# Substitutions in a minibinder against a DUF3368 domain-containing protein

Target, a DUF3368 domain-containing protein: MTVVADSSPLISFARAKKLHIIRNVYEEIIIPPQVYNEIVVKGKRKPGAEEIQKASWIRIQKPKNQFEVEKLKARFDPGESEAMILAVELKAVLLADEGVVIKEARKRGLEITSTLLILEEAKNKHLIKSVKEELDNLISNGFRATAELIRNTLQKVGE

Starting minibinder: QEDLTPEERNVRFHDLADRFFEAEDEIENGNATPAIRAERRRVLRELARLFRDHPNFESLFGPYE

Here is the predicted structure of the unmutated complex.
């Protein structure tokens, strides 16, 4: 299954040194150049940037439809804009955590995954033992979610 | 290739990549002056000279037009 990733979920897993969880769930993760720019170039020396720079298994690909990318940049960051258009082009799942990005992506017919959905899938595939344990690790490294969303996620997986 | 340590190569890569993406942003925001276009060409040439064998070079820095 092919996933195109926005910056925020990658940074969350990278800060926790848990990028392998994403790798094991999806096998192929693609980012556009502007997501790489945001994380690795602009985010140099920030926690998580080096982990993503070293993740040679993450593929980088430019979206072809630059006209649509430019239209989205009026409302979204360059990385978000490129990721959405690239996901449309590849018929890929979009990995995103931000509500406004998710809403726009759904209007464009994209299937969405998220940080919490990755943890749920990883448990279902027996790749992790506890969603709560991994989620606590992500939160201690800066991941944010509402108490309601966390509660609902843990309830779904029987934790 | 120059005799740079891995750390020196990484610093050089980040410097050049930062300048490349800044020039791209200036052009996109309507500041496509001859000086900015020349900077982009100069930086891209240096990136190609030092990092052409980077597995993501074409995807990161290659032309779209």
């Amino acid at each position: 299954m092919t996933v195109v990733a926005d910056s925020s979920p990658l940074i969350s897993f990278a800060r926790a040194k848990k990028l392998h969880i994403i790798r094991n769930v999806y096998e192929e993760i693609i980012i556009p150049p502007q997501v790489y720019n945001e994380i690795v170039v602009k985010g140099k020396r920030k926690p998580g940037a080096e982990e993503i720079q070293k993740a040679s298994w993450i593929r980088i690909q430019k979206p072809k439809n630059q006209f649509e990318v430019e239209k989205l940049k009026a409302r979204f960051d360059p990385g978000e804009s490129e990721a959405m258009i690239l996901a449309v082009e590849l018929k890929a799942v979009l990995l995103a955590d931000e509500g406004v990005v998710i809403k726009e992506a759904r209007k464009r017919g994209l299937e969405i995954t998220s940080t919490l959905l990755i943890l749920e899938e990883a448990k279902n595939k027996h790749l992790i033992k506890s969603v709560k344990e991994e989620l606590d690790n992500l939160i201690s490294n800066g991941f944010r979610a509402t108490a309601e969303l966390i509660r609902n996620t843990l309830q779904k997986v029987g934790e | 290739q120059e005799d740079l340590t891995p750390e020196e190569r990484n610093v050089r890569f980040h410097d050049l990549a930062d300048r490349f993406f800044e020039a791209e942003d200036e052009i996109e925001n309507g500041n496509a002056t001859p000086a900015i276009r020349a900077e982009r060409r100069r930086v891209l040439r240096e990136l190609a000279r030092l990092f052409r064998d980077h597995p993501n070079f074409e995807s990161l820095f290659g032309p779209y037009e």

All structures and effects on binding below were computed, so they are presumably reasonable guesses, but none was measured.

## 1. p.His14Phe and p.Gly62Ala

Binder His14, in helix 1, hydrogen-bonded to target Gln53 and the Val40 backbone and touched Lys44. Binder Gly62, in helix 3, made a backbone hydrogen bond to target Lys62. Together, the substitutions were predicted to destabilize the complex greatly, so the starting sequence remained the working design. No reliable binding mode emerged. Phenylalanine cannot make histidine's side-chain hydrogen bonds, though either change could have been responsible.

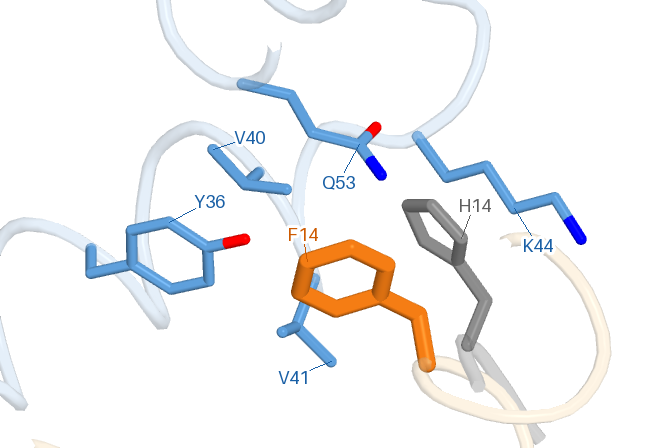
p.His14Phe overlaid on the earlier pose near target Val40, Lys44 and Gln53, with the old side chain gray, the new one orange and target residues blue. Throughout, dashed lines are the polar contacts of just the one model drawn; the text counts only contacts that most of the models share.

## 2. p.Val11Trp

Binder Val11, in helix 1, had no consistent target contact. Tryptophan here was predicted to destabilize the complex severely, leaving the binder's placement uncertain. Lost contacts could not explain this; perhaps the indole was too bulky beside the interface.

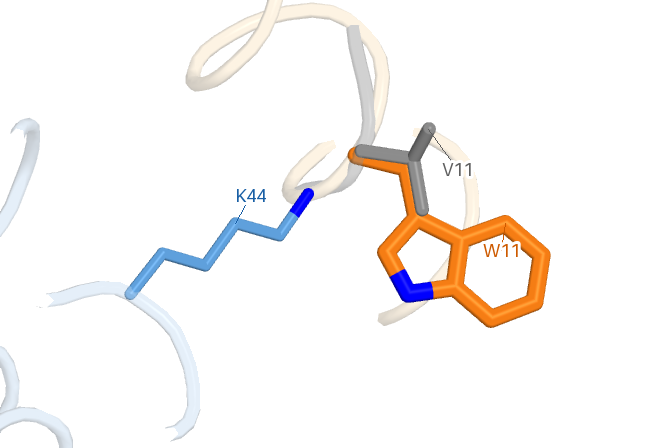
p.Val11Trp overlaid on the earlier pose, with target Lys44.

## 3. p.Phe13Lys and p.Leu60Asn

Binder Phe13 rested against target Tyr36, and binder Leu60 against target Pro33, Tyr36 and Ile60. The prediction was a large destabilization, without a dependable docked structure. Both substitutions put polar groups against a largely hydrophobic patch, probably a poor match.

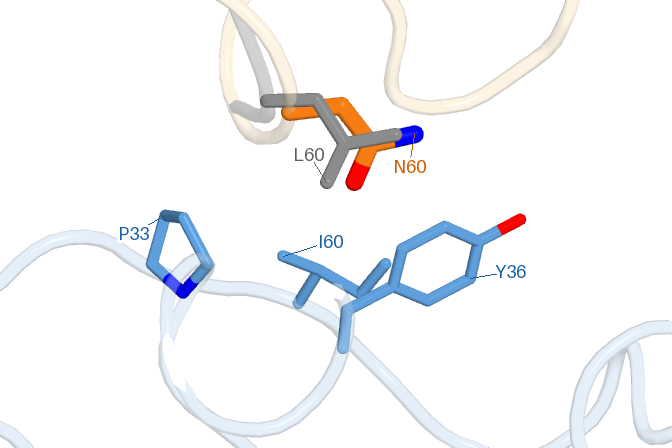
p.Leu60Asn overlaid on the earlier pose, with target Pro33, Tyr36 and Ile60.

## 4. p.Phe21Tyr

Binder Phe21, in helix 1, lay against target Pro33, Asn37 and Val41. Adding a hydroxyl was predicted to destabilize the complex sharply, and the binder could not be placed reliably. The hydroxyl may have been hard to accommodate in this particular design.

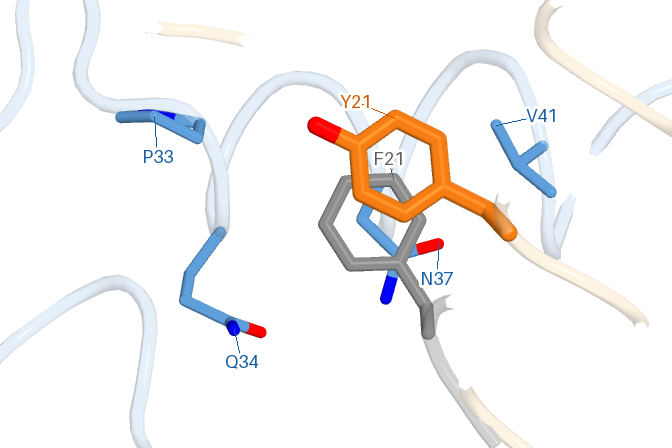
p.Phe21Tyr with target Pro33, Asn37 and Val41.

## 5. p.Asp18Val

Binder Asp18, in helix 1, touched target Val41. Valine was predicted to stabilize the complex greatly and entered the working design. It kept that contact, probably sparing the cost of stripping water from a carboxylate beside a nonpolar side chain.

The binder also repositioned. Its His14 traded the hydrogen bond to the target's Val40 backbone for one to Tyr36, its Asn10 switched from the side chain of target Gln53 to the backbone, and its Phe13 left Tyr36.

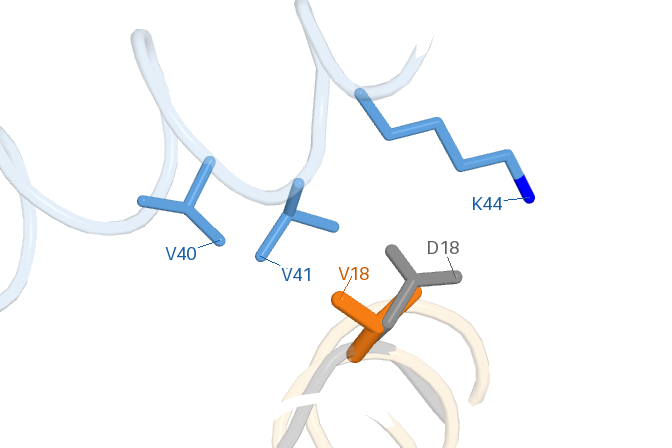
p.Asp18Val with target Val40, Val41 and Lys44, the old binder overlaid on the new pose.

## 6. p.His14Glu and p.Asn56Asp

Binder His14 now hydrogen-bonded to target Tyr36 and the Gln53 backbone, while binder Asn56, in helix 3, bonded to the target's Ile60 backbone. The pair was predicted to be strongly destabilizing, and no credible arrangement remained. Carboxylates cannot donate hydrogen bonds to backbone carbonyls, which may have mattered at either site.

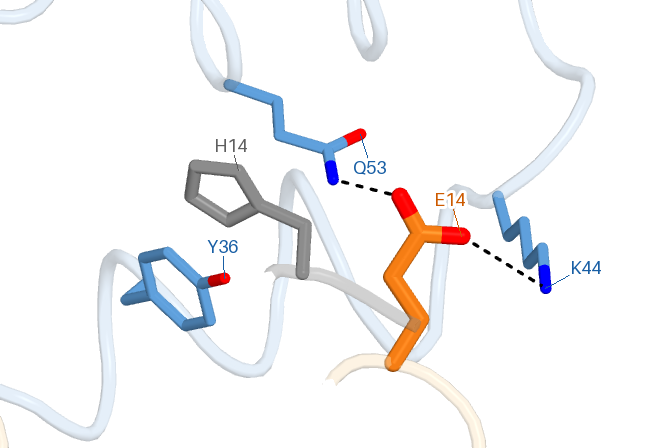
p.His14Glu with target Tyr36, Lys44 and Gln53.

## 7. p.His14Gln and p.Glu28Asn

Binder His14 sat against target Tyr36 and Gln53, whereas binder Glu28 only grazed target Lys73. A large destabilization was predicted, with the docking unresolved. Glutamine can hydrogen-bond but lacks a flat ring, making position 14 the likelier, though unproven, cause.

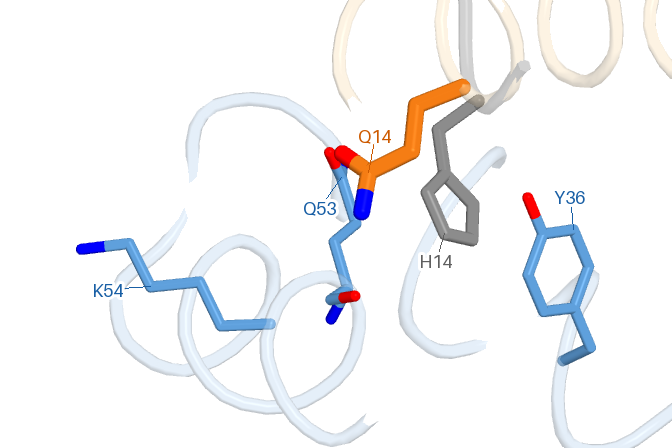
p.His14Gln overlaid on the earlier pose, with target Tyr36, Gln53 and Lys54.

## 8. p.Val18Ile and p.Ile36Ala

Binder Val18 touched only target Val41, and binder Ile36, in helix 2, had no regular target contact. These substitutions were predicted to stabilize the complex, and both joined the working design.

Binder Ile18 reached target Val40, Val41 and Lys44, while binder Ala36 stayed off the interface. Binder Glu7, Asn10 and Val11 gained contacts with target Lys54, Ser56 and Gln53, respectively, although a few others disappeared. Isoleucine's extra carbon plausibly covered more hydrophobic surface, but its contribution was not isolated.

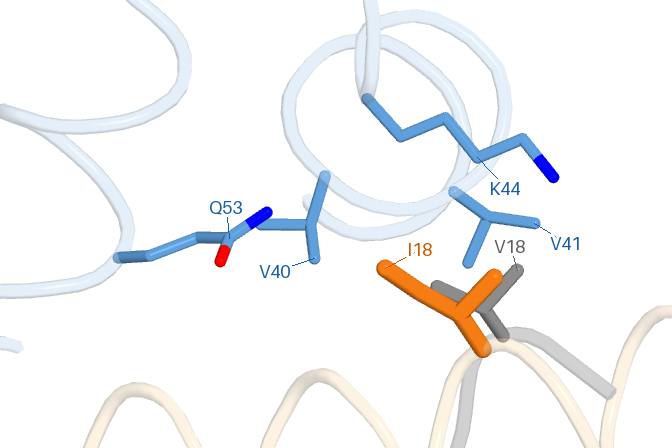
p.Val18Ile with target Val40, Val41 and Lys44.

## 9. p.Phe21Ile and p.Pro55Leu

Binder Phe21 now contacted target Tyr36 and Val41, and Pro55, in a binder loop, leaned on target Arg59. The changes were predicted to destabilize the complex heavily, and no trustworthy structure resulted. Branched isoleucine may have fitted poorly in the ring's place, or losing proline may have loosened the loop.

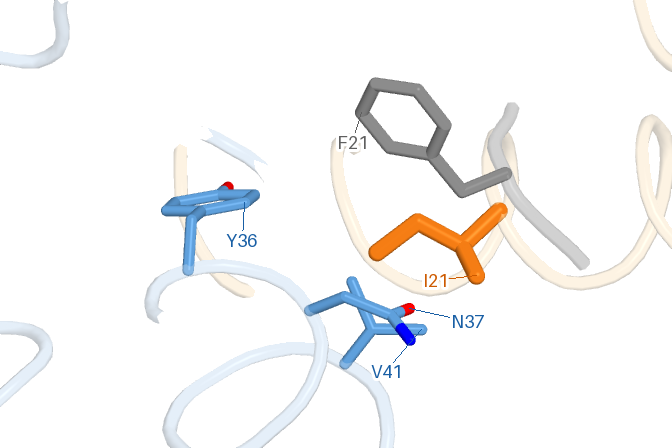
p.Phe21Ile overlaid on the earlier pose, with target Tyr36, Asn37 and Val41.

## 10. p.Phe21Ser and p.Glu22Arg

Beside binder Phe21, which covered target Tyr36 and Val41, binder Glu22 formed a salt bridge with target Lys44. Here the model predicted a major destabilization and found no convincing placement. Serine removed most of the packing surface and arginine set a positive charge near lysine; either could have hurt.

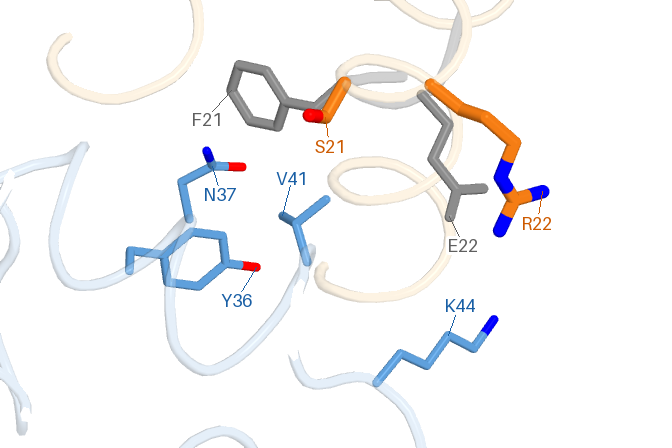
p.Phe21Ser and p.Glu22Arg with target Tyr36, Val41 and Lys44.

## 11. p.Glu7Asp

Binder Glu7, early in helix 1, touched target Lys54. Shortening it was predicted to destabilize the complex, clearly but not drastically. Aspartate kept the contact, so the interface offered no obvious explanation; its lower helix propensity was one possibility.

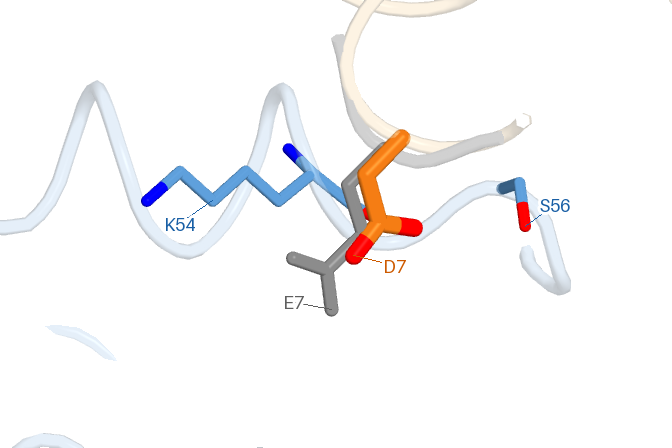
p.Glu7Asp with target Lys54 and Ser56.

## 12. p.Ile18Thr and p.Phe21Met

Binder Ile18 spanned target Val40, Val41 and Lys44, and binder Phe21 met target Tyr36 and Val41. The combination was predicted to destabilize the complex substantially. Met21 retained the ring's partners and added target Asn37, but Thr18 reached only Val41. That suggested lost hydrophobic coverage at position 18, although methionine's flexibility could also have contributed.

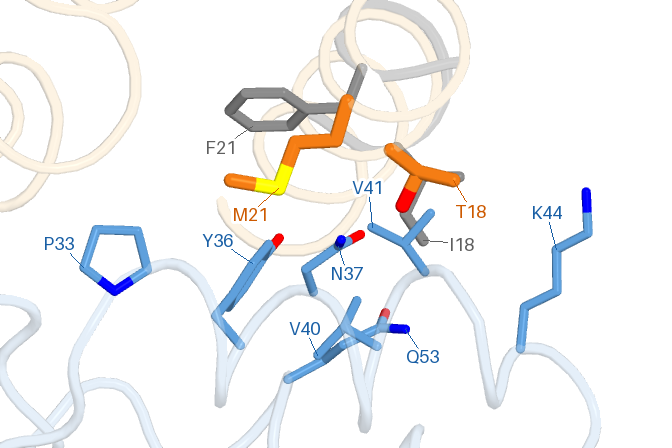
p.Ile18Thr and p.Phe21Met with target Tyr36, Val40, Val41 and Lys44.

## 13. p.His14Val and p.Asn56Tyr

Binder His14 hydrogen-bonded to target Tyr36, and binder Asn56 to the backbones of target Ile58 and Ile60. Replacing both was predicted to be highly destabilizing. The binder moved, with Val14 touching only target Gln53. Tyr56 lay against target Tyr36 and Ile60 and kept just the Ile58 bond. The added packing apparently did not repay the lost hydrogen bonds.

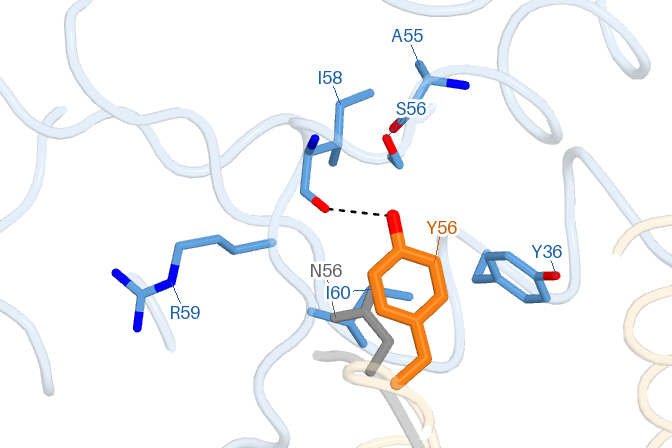
p.Asn56Tyr with target Tyr36, Ile58 and Ile60.

## 14. p.Phe21Ser and p.Asn56His

Binder Phe21 sat on the target helix at Tyr36 and Val41, and binder Asn56 bonded to the target strand at Ile58 and Ile60. The complex was predicted to be greatly destabilized, with no well-defined binding mode. Serine again removed the ring, and histidine may not have reproduced the amide's paired hydrogen bonds.

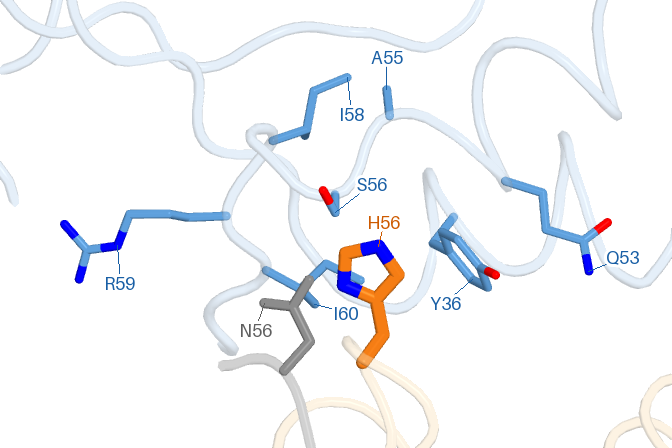
p.Asn56His with target Ile58, Arg59 and Ile60.

## 15. p.Phe21Tyr and p.Ser59Gly

Binder Phe21 touched target Tyr36 and Val41, while binder Ser59, in helix 3, hydrogen-bonded to the target's Ile60 backbone. The pair was predicted to stabilize the complex, and the working design took both.

Tyr21 settled against target Asn37 and Val41, and Gly59 only brushed target Pro33 and Ile60 through Lys62. Binder His14 regained its bond to the target's Gln53 backbone, binder Ala17 met target Tyr36, and binder Asp25 hydrogen-bonded to target Asn37. The three contacts gained by binder Glu7, Asn10 and Val11 in step 8 vanished.

The same tyrosine had been strongly unfavorable in step 4. Glycine or the intervening substitutions may have let the binder sit so as to accommodate it, but neither new change could be credited alone.

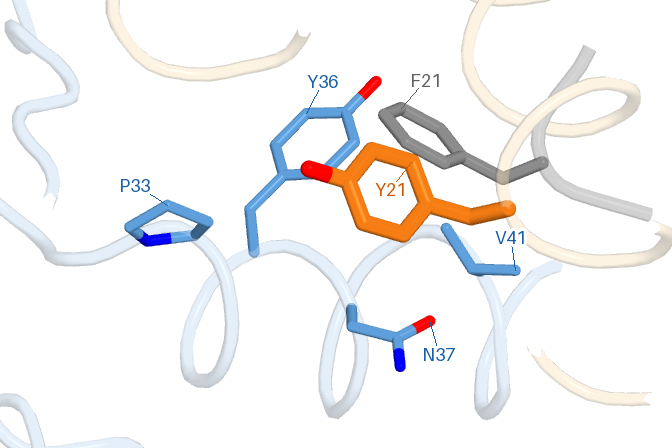
p.Phe21Tyr with target Tyr36, Asn37 and Val41.

## 16. p.Tyr21His and p.Pro55Asp

Binder Tyr21 lay on target Asn37 and Val41, and binder Pro55 on target Arg59. A steep loss of stability was predicted, with the binder's position undetermined. Aspartate might have paired with arginine, but the smaller, more polar ring or the freer loop presumably outweighed any such benefit.

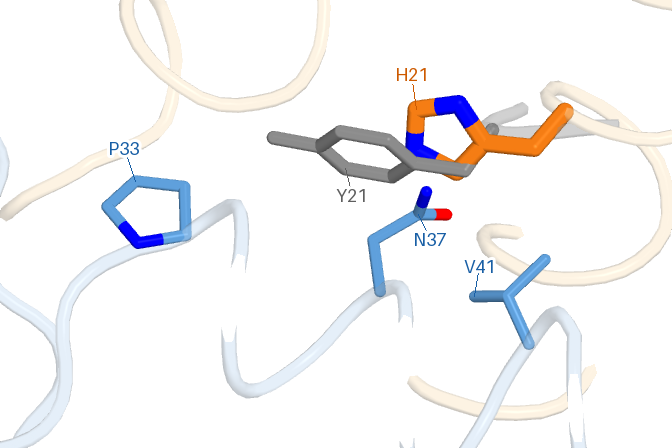
p.Tyr21His with target Pro33, Asn37 and Val41.

## 17. p.Tyr21Asn and p.Glu22Asp

Binder Tyr21 covered target Asn37 and Val41, next to the salt bridge from binder Glu22 to target Lys44. These substitutions were predicted to destabilize the complex severely, leaving no reliable docking. Asparagine probably offered Val41 too little nonpolar surface, and both replacements favor helices less.

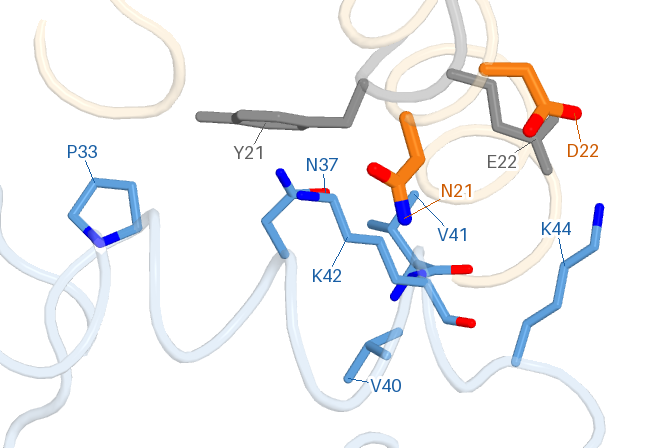
p.Tyr21Asn and p.Glu22Asp overlaid on the earlier pose, with target Asn37, Val41 and Lys44.

## 18. p.Asn10Asp and p.Glu22Asp

Binder Asn10 hydrogen-bonded to the target's Gln53 backbone, and binder Glu22 paired with target Lys44. The two aspartates were predicted to be strongly destabilizing. Asp22 kept the salt bridge, whereas Asp10 lost regular contact with the target. This pointed to the missing amide donor at position 10, without clearing Asp22.

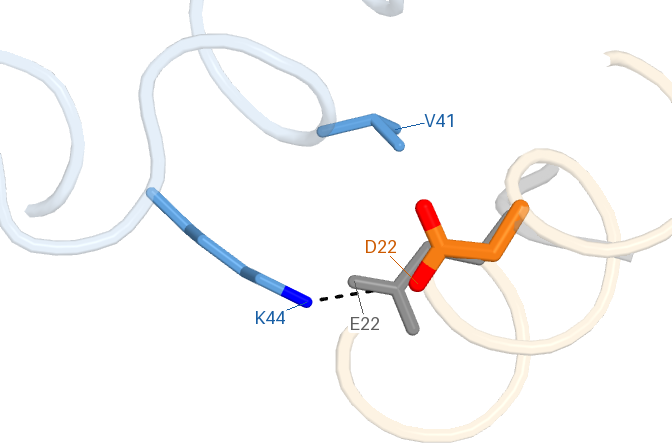
p.Glu22Asp with target Val41 and Lys44.

## 19. p.Gly59Thr

Binder Gly59 lightly touched target Pro33, Ile60, Gln61 and Lys62. Threonine was predicted to destabilize the complex greatly. It pressed against all four, but binder Asp25, Pro55 and Pro63 lost their contacts with target Asn37, Arg59 and Lys62, respectively. The branched side chain probably acted as a wedge.

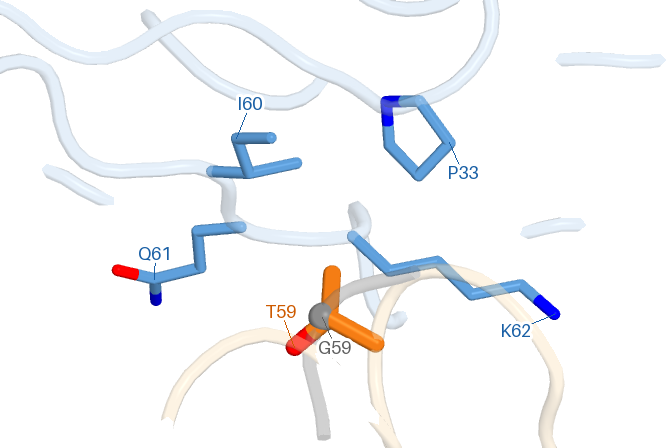
p.Gly59Thr with target Pro33, Ile60, Gln61 and Lys62.

## What the predictions favored

The best design came from step 15 and carried p.Asp18Ile, p.Phe21Tyr, p.Ile36Ala and p.Ser59Gly. Its confidently modelled complex was predicted to be far more stable than the starting one.

Final minibinder: QEDLTPEERNVRFHDLAIRFYEAEDEIENGNATPAARAERRRVLRELARLFRDHPNFEGLFGPYE

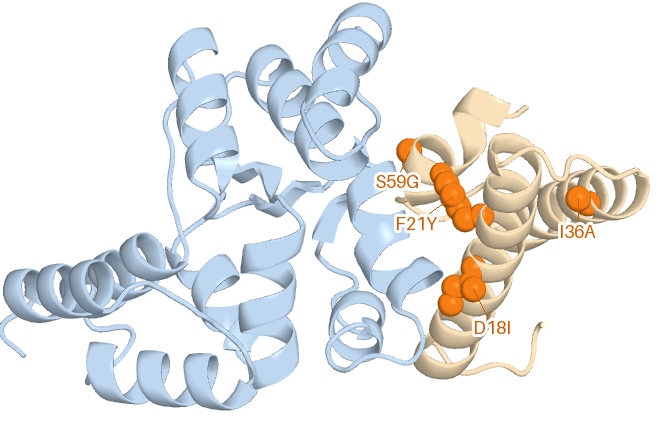
The whole final complex, with the target pale blue, the binder pale orange and side chains differing from the start as orange spheres.

Along binder helix 1, the predictions favored a hydrophobic residue at 18, with isoleucine covering target Val40, Val41 and Lys44, and a large aromatic at 21 against target Asn37 and Val41. Whether tyrosine suited that site depended on the rest of the design. Around these, binder Asn10 and His14 hydrogen-bonded to the target's Gln53 backbone, His14 also to target Tyr36, and binder Asp25 to target Asn37, while binder Glu22 paired with target Lys44.

At the target strand, the favored binder had Pro55 against Arg59, Asn56 bonding to the Ile58 and Ile60 backbones, a small residue at 59, and hydrophobic Leu60 on target Pro33, Tyr36 and Ile60.

Single substitutions argued against aspartate at binder positions 7 and 18, tryptophan at 11 and threonine at 59. Less certainly, because they came in pairs, the predictions disfavored small or polar residues at 21, a polar residue at 60, a positive charge at 22, and replacing the hydrogen-bonding side chains at 10, 14 and 56.